# Redesigning a minibinder against a YgjP-like metallopeptidase domain

The target is a YgjP-like metallopeptidase domain-containing protein from Leptotrichiaceae.

Target sequence: MKILGYEIERKRVKNINVRIRQDGSVYISAPLNLHEKYIEDFLIKKRDWIEKNVSTFKKFTNAKNNLELYTDTSFILYLGKIYTLRVFQSQKFLININENVVEIHTDKVDKESIKNIVYTKIYYANAKILFKKRMDYYLNLTNNGSIKELRLSVMKTKWGICTPAKRKITLNIELMKKSLTEIDSVIIHEIAHLVHPNHSKDFYLYIDKYFKNYKEINKKLNKIL

Starting binder: MRFELEVENFEGDRLQMNVKSAEQVPLLVAGLREQGSTRSVRVYDADDPSRIPLAELNFPPPR

Modelled complex:
Amino acid sequence: MKILGYEIERKRVKNINVRIRQDGSVYISAPLNLHEKYIEDFLIKKRDWIEKNVSTFKKFTNAKNNLELYTDTSFILYLGKIYTLRVFQSQKFLININENVVEIHTDKVDKESIKNIVYTKIYYANAKILFKKRMDYYLNLTNNGSIKELRLSVMKTKWGICTPAKRKITLNIELMKKSLTEIDSVIIHEIAHLVHPNHSKDFYLYIDKYFKNYKEINKKLNKIL
Amino acid sequence: MRFELEVENFEGDRLQMNVKSAEQVPLLVAGLREQGSTRSVRVYDADDPSRIPLAELNFPPPR
Repeated sequence: MKILGYEIERKRVKNINVRIRQDGSVYISAPLNLHEKYIEDFLIKKRDWIEKNVSTFKKFTNAKNNLELYTDTSFILYLGKIYTLRVFQSQKFLININENVVEIHTDKVDKESIKNIVYTKIYYANAKILFKKRMDYYLNLTNNGSIKELRLSVMKTKWGICTPAKRKITLNIELMKKSLTEIDSVIIHEIAHLVHPNHSKDFYLYIDKYFKNYKEINKKLNKIL
Repeated sequence: MRFELEVENFEGDRLQMNVKSAEQVPLLVAGLREQGSTRSVRVYDADDPSRIPLAELNFPPPR
């Protein structure tokens, strides 16, 4: 049913609940026996606030704007988890990563300086270790020997690149924002190109030997641009 | 991983937002902070029935 242009579903709930869906549409659930007038009165009272949040949602879920990021109490992504970023101005440089918090103690605390620290000292530094370990694991598992070069780069359009003739694999540093399973899916994808240069049926059958649910995980790993 | 944000204003009203990618969460939280009407944001794993927040932020009221 619709009230004041909002889609309403009656459910076994105690209160009217407002949800903004991934596409920015508003979904409302209401108690089974609540009279339509009470739902309408609620929506009249709350409409301005609901629409303010819809506007904020659409503005910031569509943006590639980093101006509000890399500040104290902002969030960063690391290995598929959200960490609170804490920034302390200090002459002593220090980075601590705890269960839910990344602390940065540094002289320059402007957003650009903090972004640079996150990418160089957290993402790149840990990617050098992690990607090497996971690459070696899958190279051994698949009996592909060694590669001549593992390169790490920030790339706009790809998660990884394989140059089979040179036995070179490049992995995107942005993968440090993703879960280990998602990182592994990119690694096995690039290793599979050493054997199958195209995304044929044989390519995917090859991956399925060593990595379960590849297509499902790869679909959830949003294409970077 | 899918995320759900629970947004509360200074009048105690709550609504939920479904976020399709983890990269959107920091941007959206920054926007909710800037909005000026948001008291708090709780971040949940949308697939976890325990409803234990992954993060909780409280914002001071605007002047």

All structures and binding outcomes here are computed predictions, not measurements.

## Leu15 to Trp and Ser37 to Leu

Predicted binding is much weaker than for the parent, the best design so far, here the starting binder. Binder Leu15, on strand 2, nestles against target Val18, Trp49 and Asn53, while loop residue Ser37 is peripheral. The variant cannot be placed reliably, so crowding by tryptophan is only a guess.

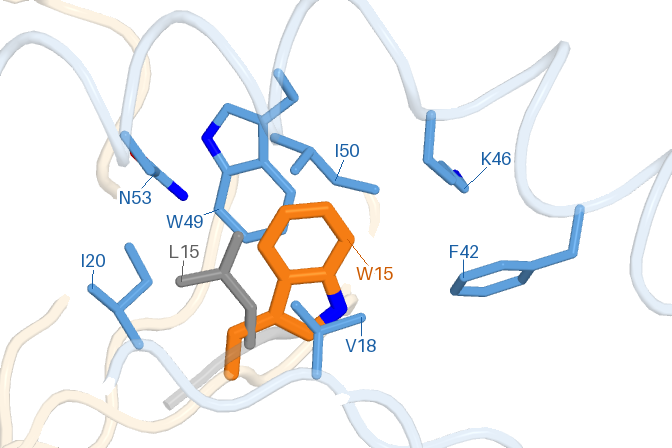
Leu15 to Trp near target Val18, Trp49 and Asn53, with the old side chain gray, the new one orange and target residues blue. The close-ups each come from a single predicted structure, whose polar contacts are dashed; the text follows the consensus of the predictions, so the two can differ.

## Leu27 to Met and Gly31 to Leu

The modelled interaction gets weaker. On the binder's helix, position 27 trades target Leu69 for Phe60 and Leu67, and Leu31 reaches target Lys59, Phe60 and Leu67. Binder Gln24 loses its hydrogen bond to target Thr61, suggesting that the added bulk disturbs the helix's seating.

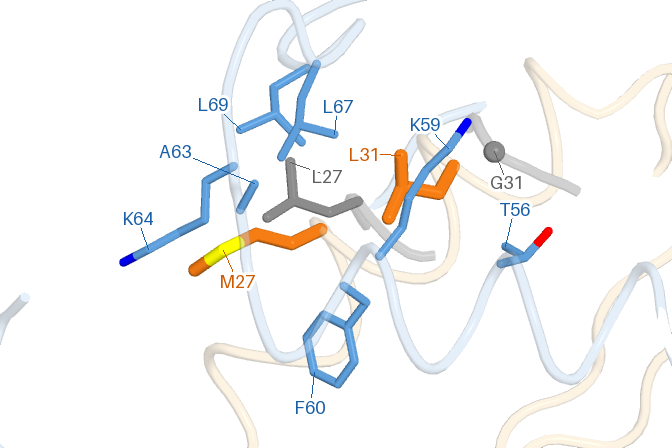
Leu27 to Met and Gly31 to Leu near target Phe60, Leu67 and Leu69.

## Gln16 to Glu and Asn18 to Ser

The predicted effect is negative. Both strand 2 positions keep their backbone hydrogen bonds, and Glu16 adds a salt bridge to target Arg19. However, the binder shifts and its Leu27 and Val29 leave target Leu69 and Phe75, which may outweigh the new charge pair.

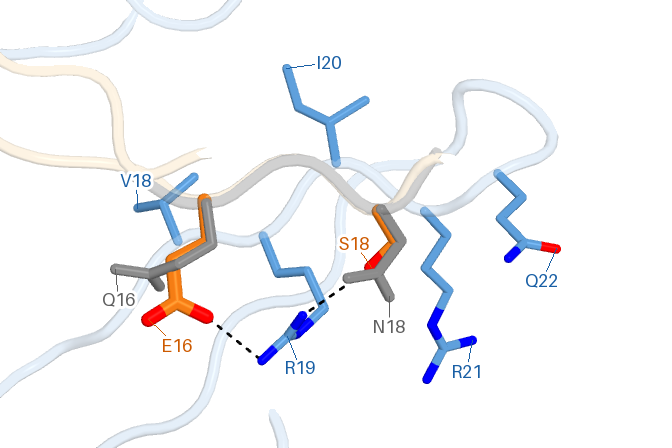
Gln16 to Glu and Asn18 to Ser near target Arg19 and Arg21, with the old binder overlaid on the new pose.

## Leu15 to Pro and Leu27 to Val

This pair is predicted to be very harmful. Pro15 keeps target Val18 and Trp49 but loses Asn53, and position 27 moves from target Leu69 to Phe60. Proline lacks a backbone NH and suits strands poorly, making it the likelier cause.

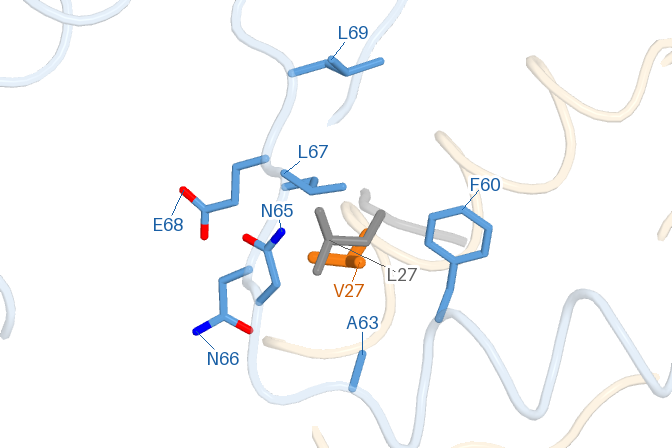
Leu27 to Val near target Phe60 and Leu69.

## Asn18 to Asp and Leu27 to Ala

Predicted binding is stronger, and this variant becomes the parent. Asp18 turns a hydrogen bond with target Arg19 into a salt bridge and keeps its backbone pairing with target Ile20. The small Ala27 gives up target Leu69, and the binder shifts so that its Phe3 and Ala22 replace Pro26 and Val29 against target Phe75. Either the charge pair or the reseating could be responsible.

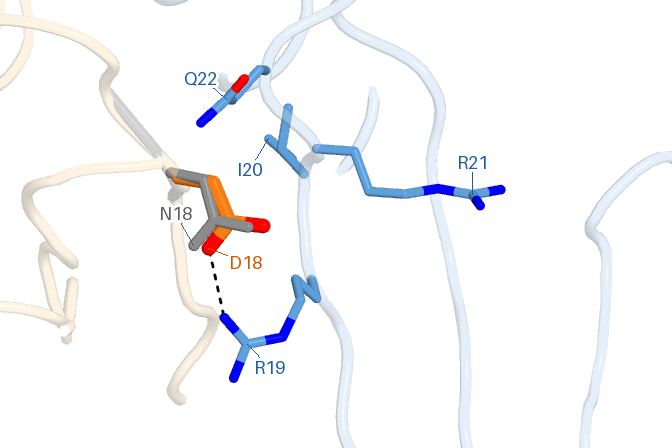
Asn18 to Asp near target Arg19, Arg21 and Gln22, with the old binder overlaid on the new pose.

## Gln16 to Arg and Ser37 to Asp

The modelled interaction weakens. Arg16 retains the backbone pairing but exchanges a hydrogen bond to target Arg19 for a close approach of like charges. Asp37 gains a salt bridge with target Lys52. These opposing changes leave the cause unsettled.

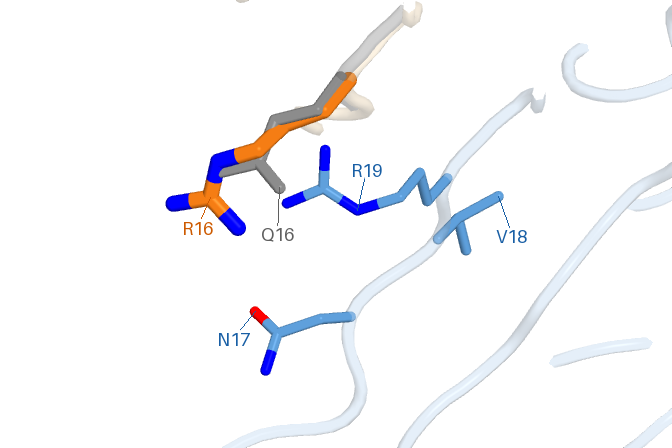
Gln16 to Arg beside target Val18 and Arg19.

## Asp13 to Tyr and Glu56 to Ile

The predicted effect is strongly negative. Tyr13, on strand 2, still rests against target Lys46 and Trp49 but cannot form aspartate's salt bridge to that lysine. Position 56, on strand 4, only grazes target Leu77 either way, so the lost charge pair is the more evident explanation.

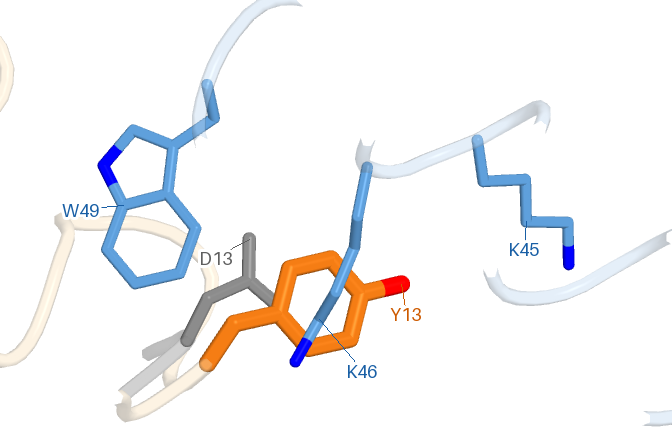
Asp13 to Tyr beside target Lys46 and Trp49.

## Gly31 to Phe and Arg33 to Pro

Predicted binding is far weaker. Phe31 lies against target Thr56 and Phe60, which glycine hardly reaches, and Pro33 has no stable partner. Binder Gln35 loses its hydrogen bonds to target Lys52 and Asn53. Proline may distort the helix, or the aromatic ring may push it away.

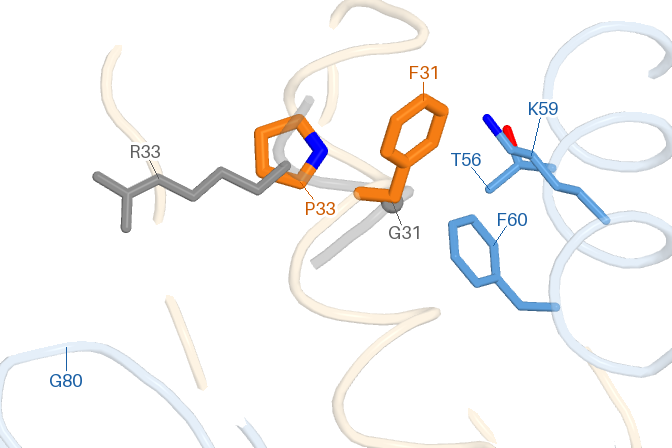
Gly31 to Phe and Arg33 to Pro with target Thr56, Phe60 and Gly80.

## Lys20 to Thr and Val43 to Ile

These replacements are predicted to be harmful. Loop position 20 still touches target Gln22, and position 43, on strand 3, still skims target Phe75 and Ile82. The contacts do not explain the decline.

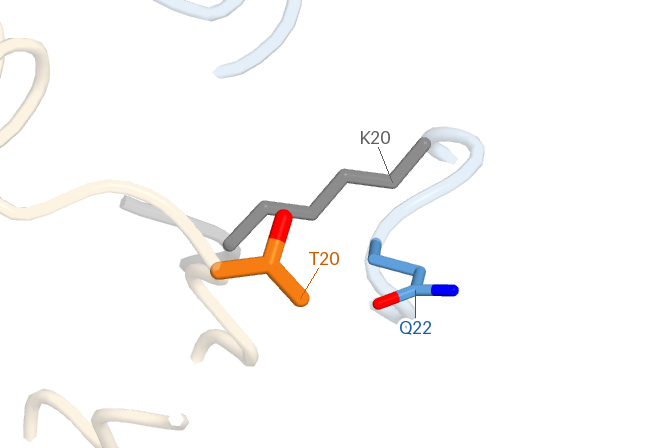
Lys20 to Thr beside target Gln22.

## Gln16 to Arg and Pro26 to Ile

The modelled interaction gets stronger, and both replacements carry forward. In the parent, Pro26 meets target Ile82, Tyr83 and Asn100; after a shift in pose, Ile26 sits among target Phe75, Leu77 and Ile82. Binder Glu23 also gains a salt bridge to target Lys178. Arg16 again faces a like charge, so isoleucine's fit to this hydrophobic patch is the more plausible benefit, though it is not tested alone.

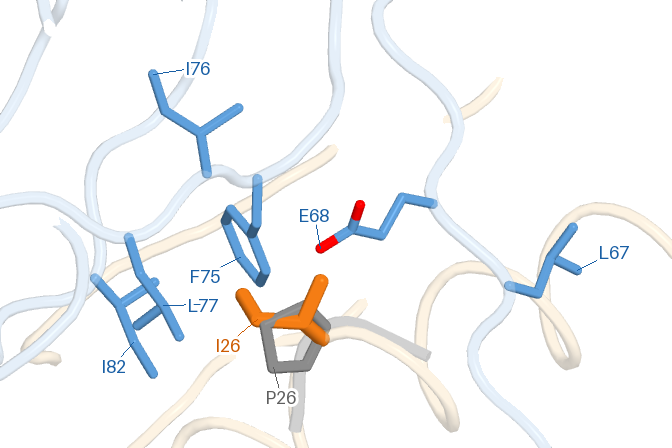
Pro26 to Ile near target Phe75, Leu77 and Ile82, with the old binder overlaid on the new pose.

## Asp18 to Trp and Leu32 to Asp

The predicted effect is sharply negative, and no dependable bound arrangement emerges. Tryptophan removes the charge that pairs with target Arg19, while aspartate puts a charge where the binder's helix leans on target Thr56. Either could undermine the interface.

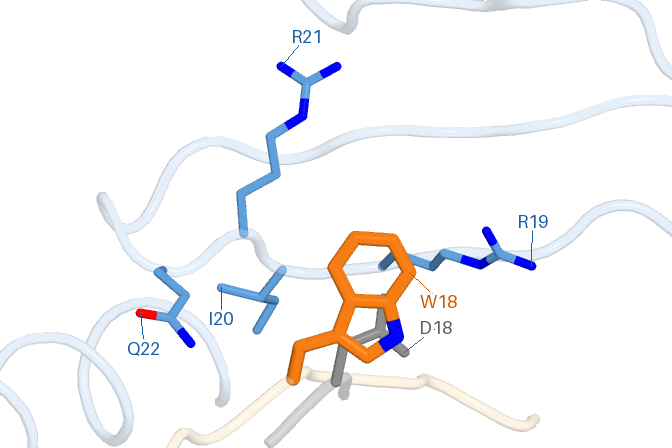
Asp18 to Trp near target Arg19, Arg21 and Gln22.

## Arg16 to Phe and Val29 to Ala

This pair is predicted to be helpful and gives the new parent. Phe16 keeps the backbone bonds to target Val18 and Ile20 and lies against target Arg19 without charge repulsion; aromatic rings can interact favorably with arginine. Ala29 still touches target Phe75, and its smaller size may help binder Ile26 make its new contact with target Ile76.

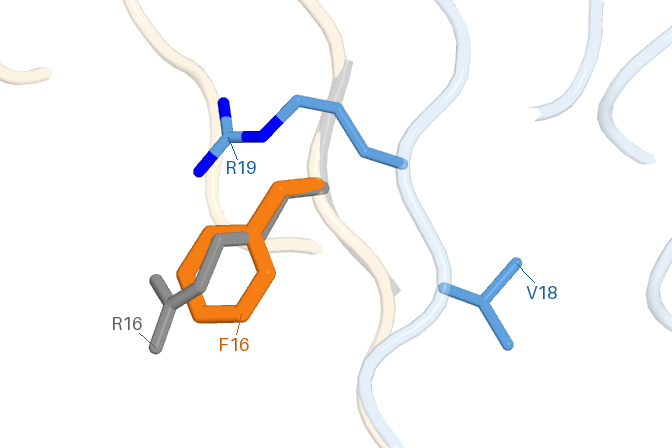
Arg16 to Phe beside target Val18 and Arg19.

## Lys20 to Arg and Val43 to Arg

The modelled interaction gets much weaker. Arg20 gains a hydrogen bond to target Gln22, but Arg43 loses valine's contact with target Phe75, and binder Phe3 and Ile26 part from target Ile82. A long, charged side chain probably fits poorly beside this hydrophobic patch.

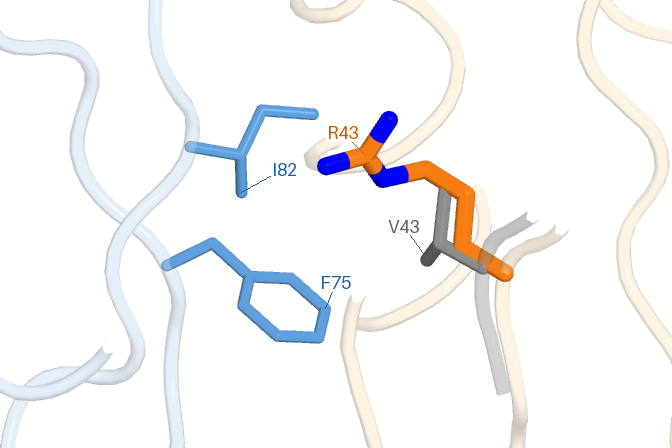
Val43 to Arg near target Phe75 and Ile82.

## Val19 to Ser and Glu23 to Asp

Predicted binding is much weaker. Position 19, on strand 2, has little target contact in either form. On the helix, Glu23 touches target Leu77 and Ile224 and pairs with target Lys178, whereas Asp23 seems too short to do so. Binder Gln24 also switches its hydrogen bond from target Thr61 to Phe60.

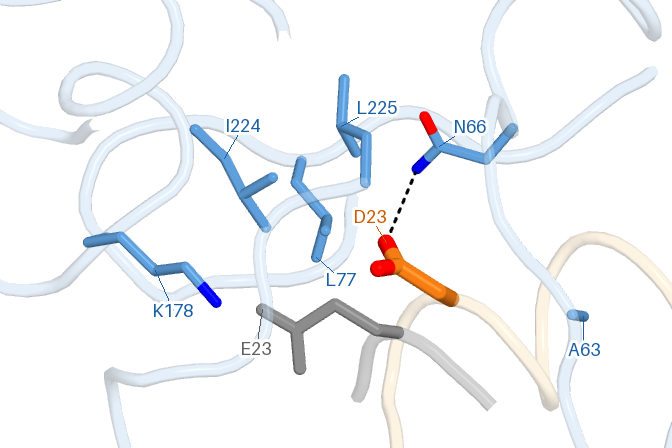
Glu23 to Asp near target Leu77, Lys178 and Ile224.

## Arg14 to Lys and Leu57 to Arg

The predicted effect is negative. Position 14 remains at the fringe of target Trp49. Arg57, on strand 4, keeps leucine's contacts and adds hydrogen bonds to the backbone of target Thr73 and Ser74. These may not repay the packing lost by binder Val25 on target Phe75 and binder Phe59 on target Thr73.

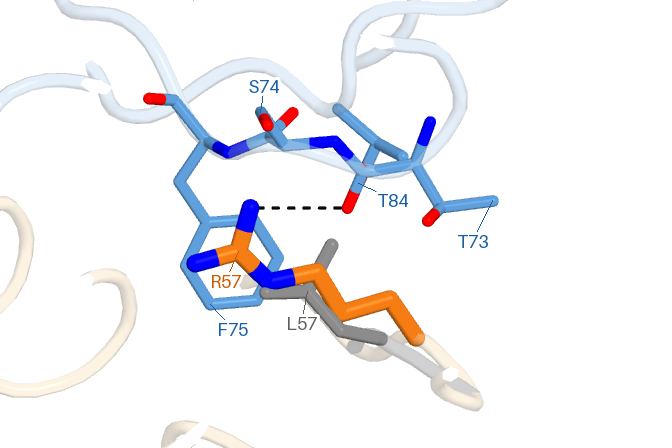
Leu57 to Arg near target Thr73, Ser74 and Phe75.

## Phe16 to Ile and Gln35 to His

Together these are predicted to be harmless but no improvement, so the parent stays. Ile16 preserves the backbone pairing and the contact with target Arg19. On the helix, His35 loses hydrogen bonds to target Asn53 and Thr56 but rests against that threonine. New contacts, including binder Leu15 with target Ile20, may compensate.

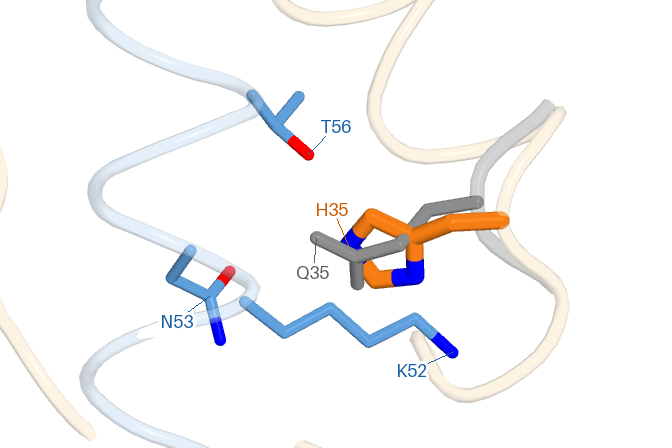
Gln35 to His near target Lys52, Asn53 and Thr56.

## The final design and what the target wants

The best design carries Gln16 to Phe, Asn18 to Asp, Pro26 to Ile, Leu27 to Ala and Val29 to Ala. Its predicted binding is far stronger than the starting binder's, with a confidently modelled interface.

Final binder: MRFELEVENFEGDRLFMDVKSAEQVIALAAGLREQGSTRSVRVYDADDPSRIPLAELNFPPPR

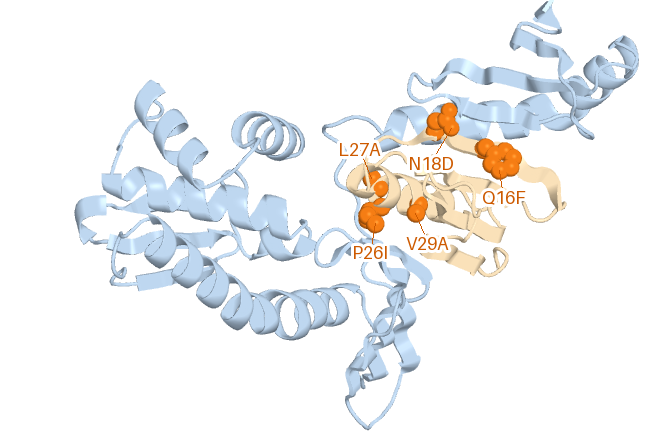
The final complex, with the target pale blue, the binder pale orange and side chains that differ from the start as orange spheres.

Because replacements come in pairs, preferences at single positions are inferences. The predictions favor a binder strand whose positions 16 and 18 pair with the backbone of target Val18 and Ile20. Beside target Arg19, they favor a hydrophobic residue at 16, phenylalanine or isoleucine, and aspartate at 18. They also favor keeping binder Leu15 against target Trp49 and binder Asp13 paired with target Lys46.

Around target Phe75, Leu77 and Ile82, the models prefer a nonpolar surface built from binder Val25, Ile26, Ala29, Val43 and Leu57. The binder's helix fares best with glutamate at 23 to reach target Lys178, small residues at 27 and 31, and leucine at 32.

The predictions argue against proline at binder positions 15 and 33, tryptophan at 15 and 18, and charge at 32, 43 and 57. An extra hydrogen bond or salt bridge appears to be a poor trade when the variant also loses packing on the hydrophobic patch without adequately replacing it.